# Designing a minibinder against a DUF952 protein, swap by swap

The target was a DUF952 domain-containing protein from Actinomycetes.

Target sequence: MSEHLFHIALADDWEGAARFGEYEASTRAHTLDQIGFIHAATAEQLEHVLATVYGDVNLPLAVIVIDQDALRDAGVDVRWDERAGPSDTPGRWVPRIMGAVPLDPDIVVATIPLEKHGENWTVPDLSGYSVDEAAS

Starting binder: SSRARRDRKYVGYSVRQFGDDPEFLAKYLDYAGRFLAAGGEEEQDRVAEDFLDDVEDEVRALIAQRRAAR

The two are predicted to dock like this:
Amino acid sequence: MSEHLFHIALADDWEGAARFGEYEASTRAHTLDQIGFIHAATAEQLEHVLATVYGDVNLPLAVIVIDQDALRDAGVDVRWDERAGPSDTPGRWVPRIMGAVPLDPDIVVATIPLEKHGENWTVPDLSGYSVDEAAS
Amino acid sequence: SSRARRDRKYVGYSVRQFGDDPEFLAKYLDYAGRFLAAGGEEEQDRVAEDFLDDVEDEVRALIAQRRAAR
Repeated sequence: MSEHLFHIALADDWEGAARFGEYEASTRAHTLDQIGFIHAATAEQLEHVLATVYGDVNLPLAVIVIDQDALRDAGVDVRWDERAGPSDTPGRWVPRIMGAVPLDPDIVVATIPLEKHGENWTVPDLSGYSVDEAAS
Repeated sequence: SSRARRDRKYVGYSVRQFGDDPEFLAKYLDYAGRFLAAGGEEEQDRVAEDFLDDVEDEVRALIAQRRAAR
């Protein structure tokens, strides 16, 4: 399935990775090398991740939109893991990026700065990415 | 300036990702000493750029090594 993957990045980490041509941060607190993968999500999962993982973060964030097929063509596997146990996260399957993300515009198709309104992060309009890839 | 902010983000990111490597860490600590001793912003920028150039090959090797181990 040629669906987009979505990653929530600290803006500073995303900008910092540009020097080295690829991105290896995983969460606000962990790296790829430390945990073995970069956390990703589907579009419908983003609200839950922002609320539960980034709710108390006031640093600039961005959603990184990644073409899954392009990422795999570059040699970076994507593992879809079934959620363990009860969860409020939408969907049965959660994507995990099993390597560093190259900073290639064929792979990283958009970088969307996030806005926090009050205490809540707002999920941006992702309809151009999550619903109709064939039309792009 | 905007170049200086960019370079500081590059340094910060590199330490977060590669600071566990002893050779990288040694170069970072040398950089930090030279940065603190710098007489002004222009020298600080030069020191940061020299550090980033100095670690470039090692960082590329670490990236390749980590990719191969996955």

All structures and binding outcomes here were computed predictions, not measurements.

## 1. E56M

The first mutant replaced E56, on binder helix 3, with uncharged methionine. The starting design had no reliable placement on the target, so E56 had no known partners. The mutant ranked lower. It did not dock convincingly either, leaving no contacts to explain why.

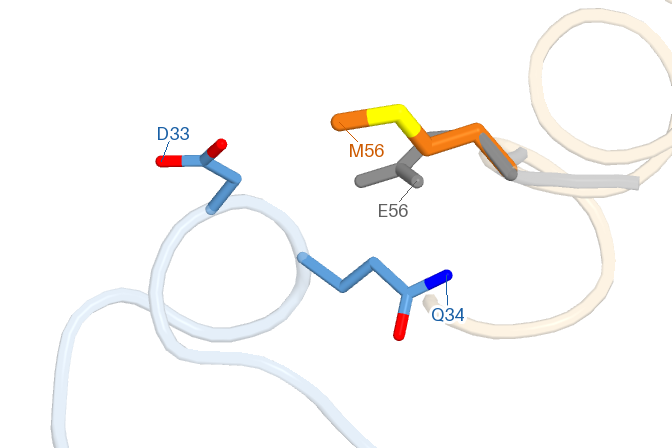
E56M near target D33 and Q34, with the old binder overlaid on the new pose, the old side chain gray, the new one orange and target residues blue. These views use one predicted model apiece and draw its polar contacts as dashes; the description keeps to bonds found in a majority of the models.

## 2. K9H/E56D

Binder K9, on helix 1, became histidine, and E56 was shortened to aspartate. Neither had defined contacts. By the model, this mutant was less likely to bind than the start, and its placement remained uncertain.

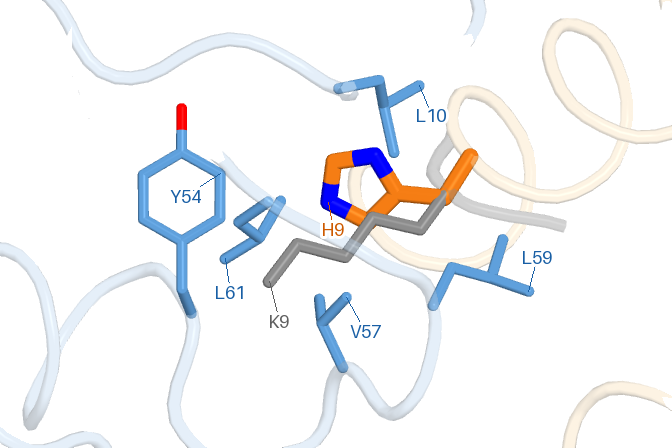
K9H near target L10, Y54 and V57, with the old binder overlaid on the new pose.

## 3. E56Q/R60K

These helix 3 swaps neutralized one binder charge and kept another, again at positions without known partners. The modelled interaction got weaker, and no dependable interface emerged.

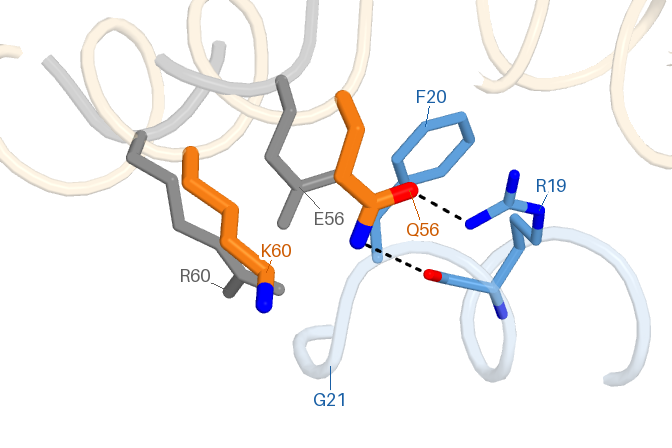
E56Q/R60K beside target R19, F20 and G21.

## 4. R5I/K9R

On the still unplaced helix 1, binder R5 became hydrophobic isoleucine and K9 became arginine. The mutant ranked lower than the start, with a pose too uncertain to interpret.

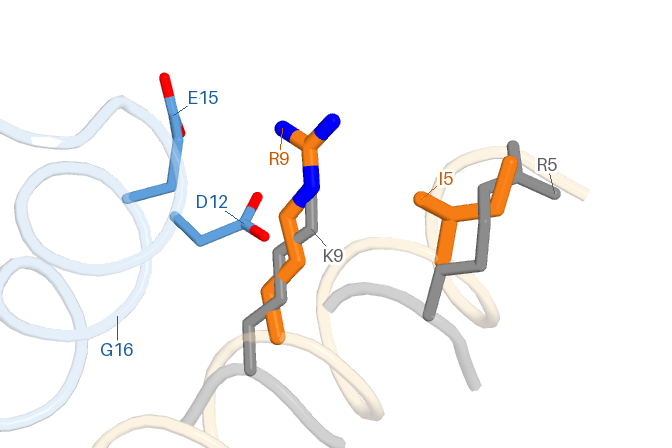
R5I/K9R beside target D12, E15 and G16.

## 5. I63K/A64E

Binder I63 and A64, nonpolar helix 3 residues without assignable contacts, both became charged. The mutant ranked far higher and became the best design so far.

The binder now had a definite pose. Its K63 formed salt bridges with target E22 and E24, lay against E22 and hydrogen-bonded to the backbone of target F20. Binder E64 found no consistent partner. Lysine's reach and charge plausibly suited this acidic loop, although neither swap was tested alone.

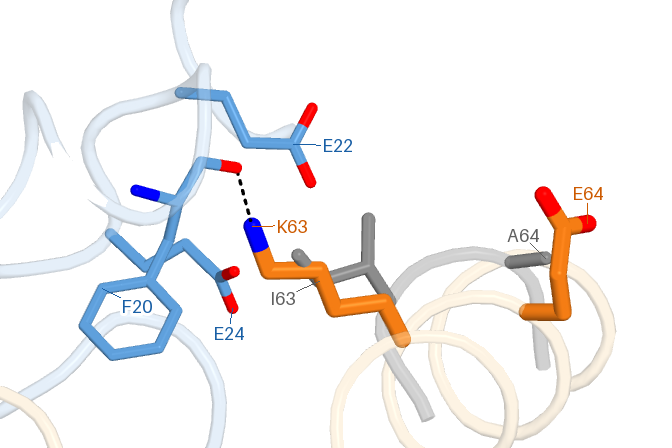
I63K/A64E with target F20, E22 and E24.

## 6. R16K/V59A

Both swaps trimmed binder side chains: R16 had formed a salt bridge with target D13, and V59 had rested against target F20. The mutant ranked about level with the best design so far and was not kept.

Binder K16 preserved the bridge, touched target T31 and hydrogen-bonded to the backbone of target T27 and R28. Binder A59 still met target F20, now joined by binder F18. The replacements apparently did much the same jobs.

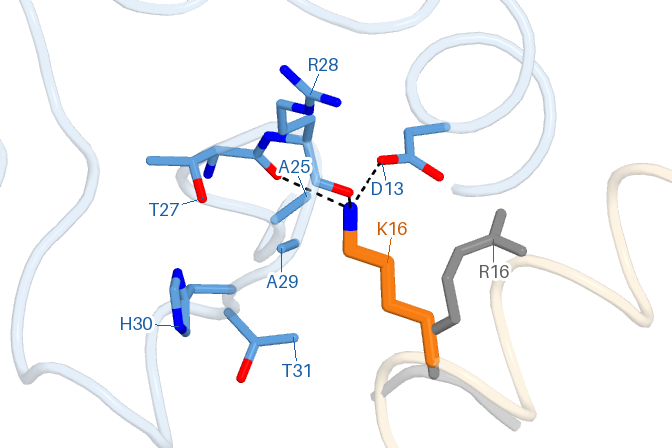
R16K with target D13, T27, R28 and T31.

## 7. K9Y/Y13N

Binder K9, swapped for tyrosine, had paired with target D12 and E15. Binder Y13, swapped for asparagine, had covered target D13, G16, A17 and F20 and hydrogen-bonded to the E24 backbone.

The modelled interaction got far weaker, and the binder lost its defined placement. Glycine and alanine leave a shallow surface that suits a flat ring, and asparagine was probably too small to cover it. K9Y may also have contributed.

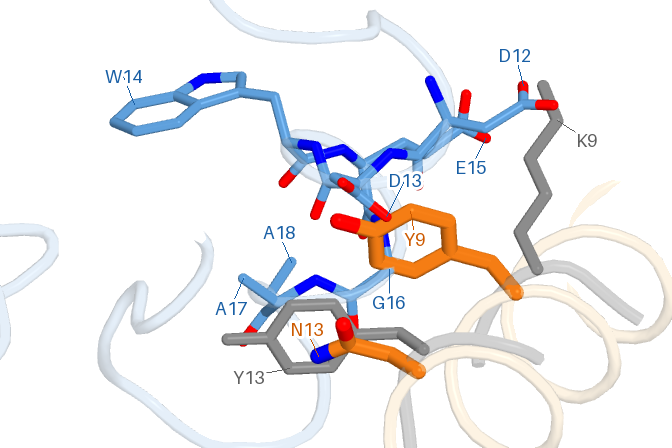
K9Y/Y13N overlaid on the earlier pose, near target D12, D13, E15, G16 and A17.

## 8. Y13V/R67P

Here valine replaced that same binder tyrosine, and proline replaced binder R67, a salt-bridge partner of target E22. The mutant was far less likely to bind, by the model, and could not be placed reliably. Valine lacks tyrosine's ring and hydroxyl, while proline removes a charge and disrupts helices, so either could have been responsible.

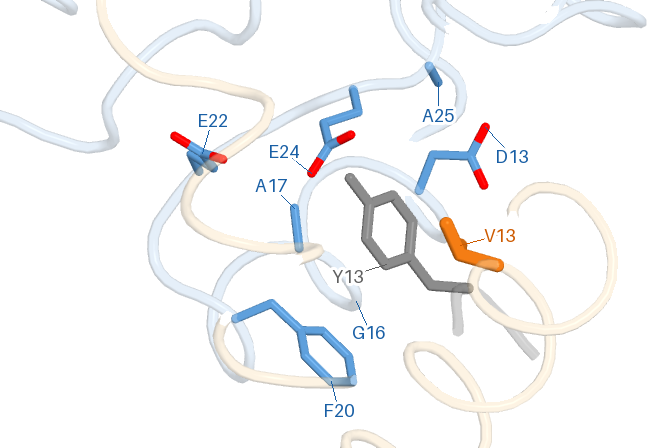
Y13V overlaid on the earlier pose, near target D13, G16, A17, F20 and E24.

## 9. Y10Q

Glutamine replaced binder Y10, which had lain against target G16 and R19. The mutant ranked lower.

Q10 touched the same residues, but target R19 switched its salt bridge from binder E56 to E49. The aromatic ring may have offered the arginine a broader surface than glutamine could.

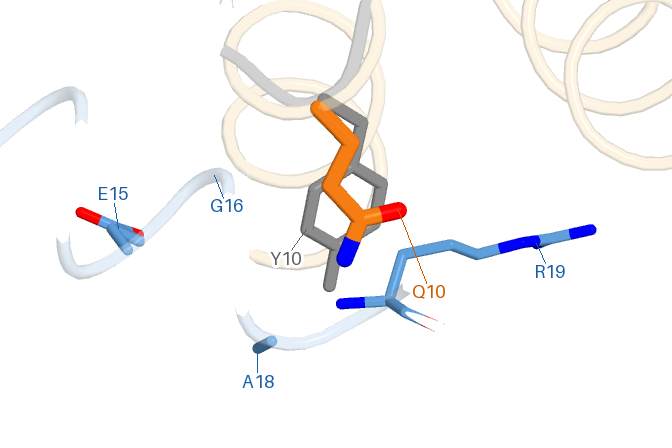
Y10Q with target G16 and R19.

## 10. E56M

This swap returned on the I63K/A64E background, where binder E56 formed a salt bridge with target R19. The modelled interaction got stronger, making this the best design so far.

M56 nestled against target F20. Flexible, nonpolar methionine fits well beside an aromatic ring, which apparently outweighed the lost ion pair. The same swap had ranked lower in mutant 1, suggesting that it helped only once the binder was positioned.

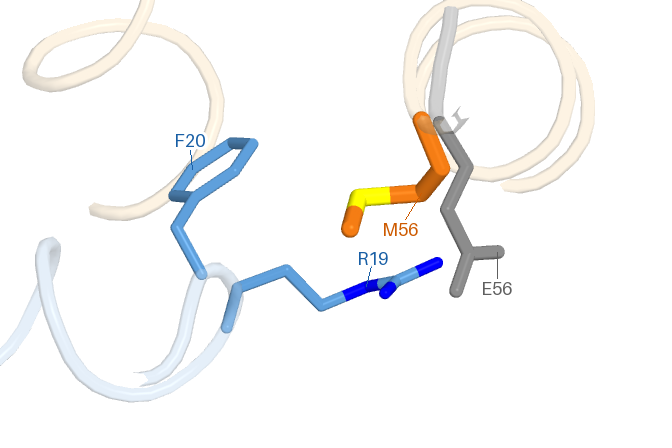
E56M with target R19 and F20.

## 11. R5Y/Y10Q

Binder R5, which had no lasting target contact, became tyrosine, while Y10, against target G16 and R19, became glutamine. The mutant ranked lower.

Y5 found no stable partner. Q10 kept both contacts and added a hydrogen bond to target R19. As Y10Q had also ranked lower alone, that bond probably failed to compensate for the ring.

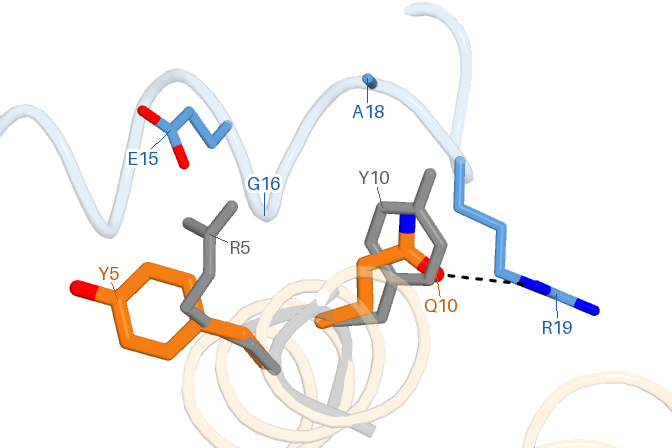
R5Y/Y10Q with target E15, G16 and R19.

## 12. Y10Q/A48L

The swap of binder Y10, beside target G16 and R19, was now paired with leucine at A48, a helix 3 position without a regular target partner. The modelled interaction got far weaker. No trustworthy pose remained, so contacts could not explain the size of the drop.

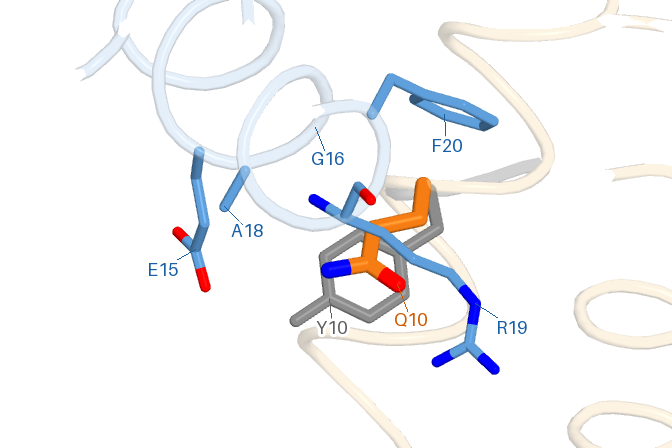
Y10Q with target G16, R19 and F20.

## 13. D7N/K9A

These swaps removed two charges from binder helix 1. D7 had no persistent target contact, whereas K9 formed salt bridges with target D12 and E15. The mutant was more likely to bind, by the model, and became the best design so far.

A9 simply touched target E15, and N7 stayed out of the interface. Exposed salt bridges often contribute little, and alanine favors helices, which might account for the gain. The contacts alone did not explain it, and neither swap was isolated.

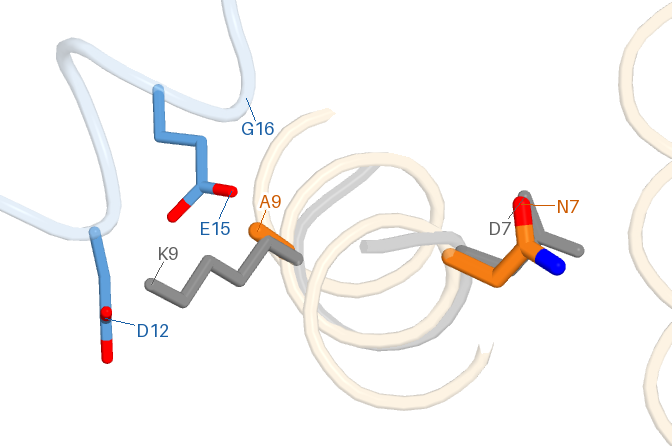
D7N/K9A with target D12, E15 and G16.

## 14. L52N

Polar asparagine replaced binder L52, on helix 3, which had only grazed target R19 and F20. The mutant ranked far lower.

N52 contacted target R19 and made a backbone hydrogen bond with it, but binder S14 lost its contact with target F20. Leucine may have supported the helix packing that held the binding face together.

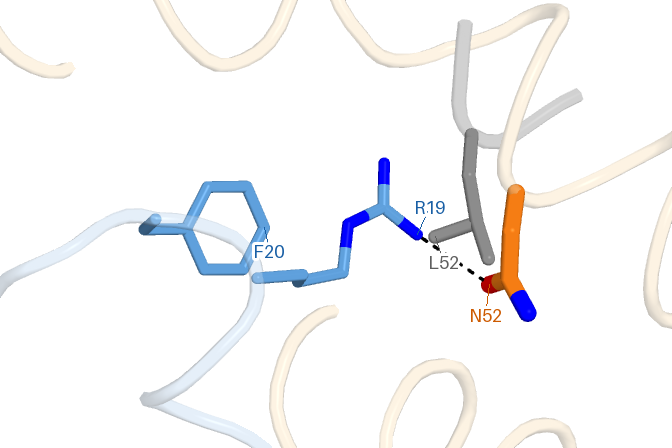
L52N with target R19 and F20.

## 15. Y10Q/A48L

This pair recurred with D7N/K9A in place. Binder Y10 still lay against target G16 and R19, and A48 still lacked a partner. The modelled interaction got weaker.

This time the pose survived, with Q10 keeping both contacts and L48 making no stable ones. Target R19 leaned on binder L52 instead of M56. Losing the ring was again the likeliest cost.

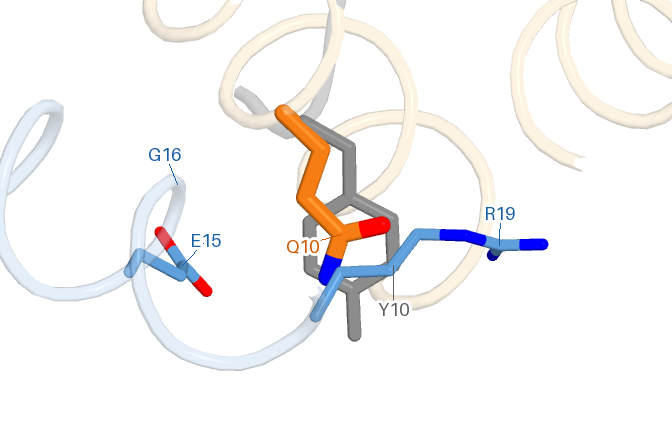
Y10Q with target E15, G16 and R19.

## 16. R5Y/E58L

Tyrosine replaced binder R5, and leucine replaced E58 on helix 3. Neither original residue had consistently touched the target. The mutant ranked higher and became the best design so far.

Y5 hydrogen-bonded to target D12 and rested against E15. Binder L58 stayed outside the interface, and M56 lost a contact with target R19. Tyrosine plausibly extended the interface, though E58L may share the credit. Y5 had not engaged in mutant 11, perhaps because its binder neighbors were then K9 and Q10.

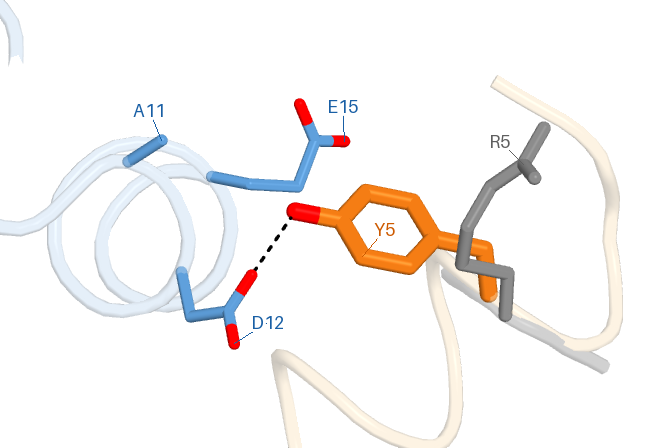
R5Y with target A11, D12 and E15.

## 17. S14L/K63R

Both swaps enlarged binder side chains: S14 had touched target F20, and K63 had bridged target E22 and E24. By the model, the mutant was far less likely to bind, and its placement became uncertain. Leucine may have crowded target F20, or arginine may have fitted the acidic loop poorly despite keeping the charge.

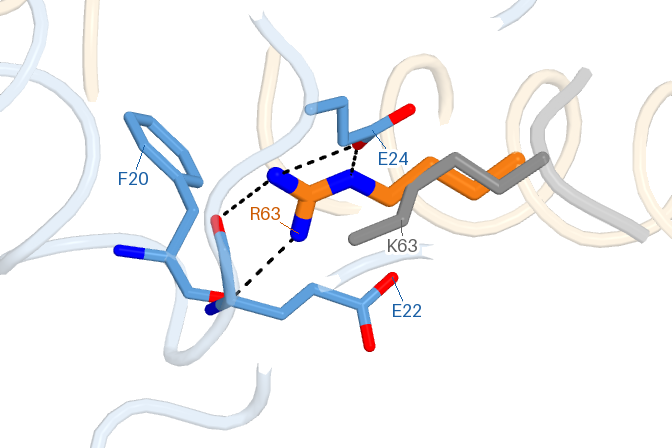
K63R with target F20, E22 and E24.

## What this target wants from a binder

The best design overall was mutant 16, which carried R5Y/D7N/K9A/E56M/E58L/I63K/A64E and ranked far higher than the start.

Final binder: SSRAYRNRAYVGYSVRQFGDDPEFLAKYLDYAGRFLAAGGEEEQDRVAEDFLDDVMDLVRALKEQRRAAR

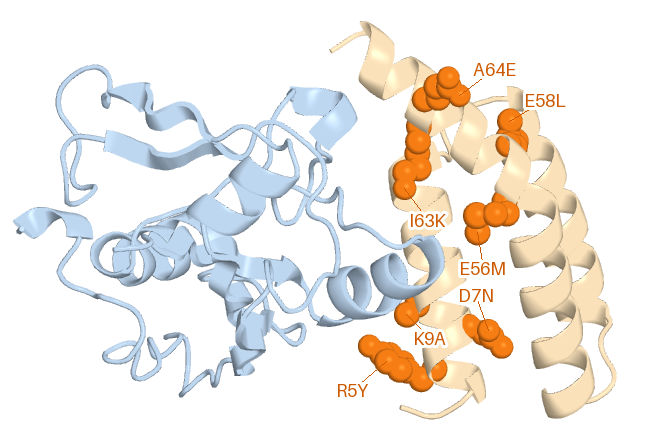
The final complex, with the target pale blue, the binder pale orange and side chains that differ from the start as orange spheres.

The predictions favored close packing around target G16, A17, R19 and F20. That meant aromatic rings at binder positions 10 and 13, methionine at 56, a small residue at 14 and a nonpolar one at 59, with leucine at 52 as likely support.

Around that patch, they favored complementary charges: binder K63 with target E22 and E24, and binder R16, D53, R66 and R67 with target D13, R19, D33 and E22, respectively. Near target D12 and E15, however, uncharged binder Y5 and A9 sufficed.

The predictions argued against glutamine at binder position 10 and asparagine at 52, even when these added hydrogen bonds. Losing Y13, enlarging S14 or K63, and putting proline at 67 also looked risky, although each was seen only alongside another swap.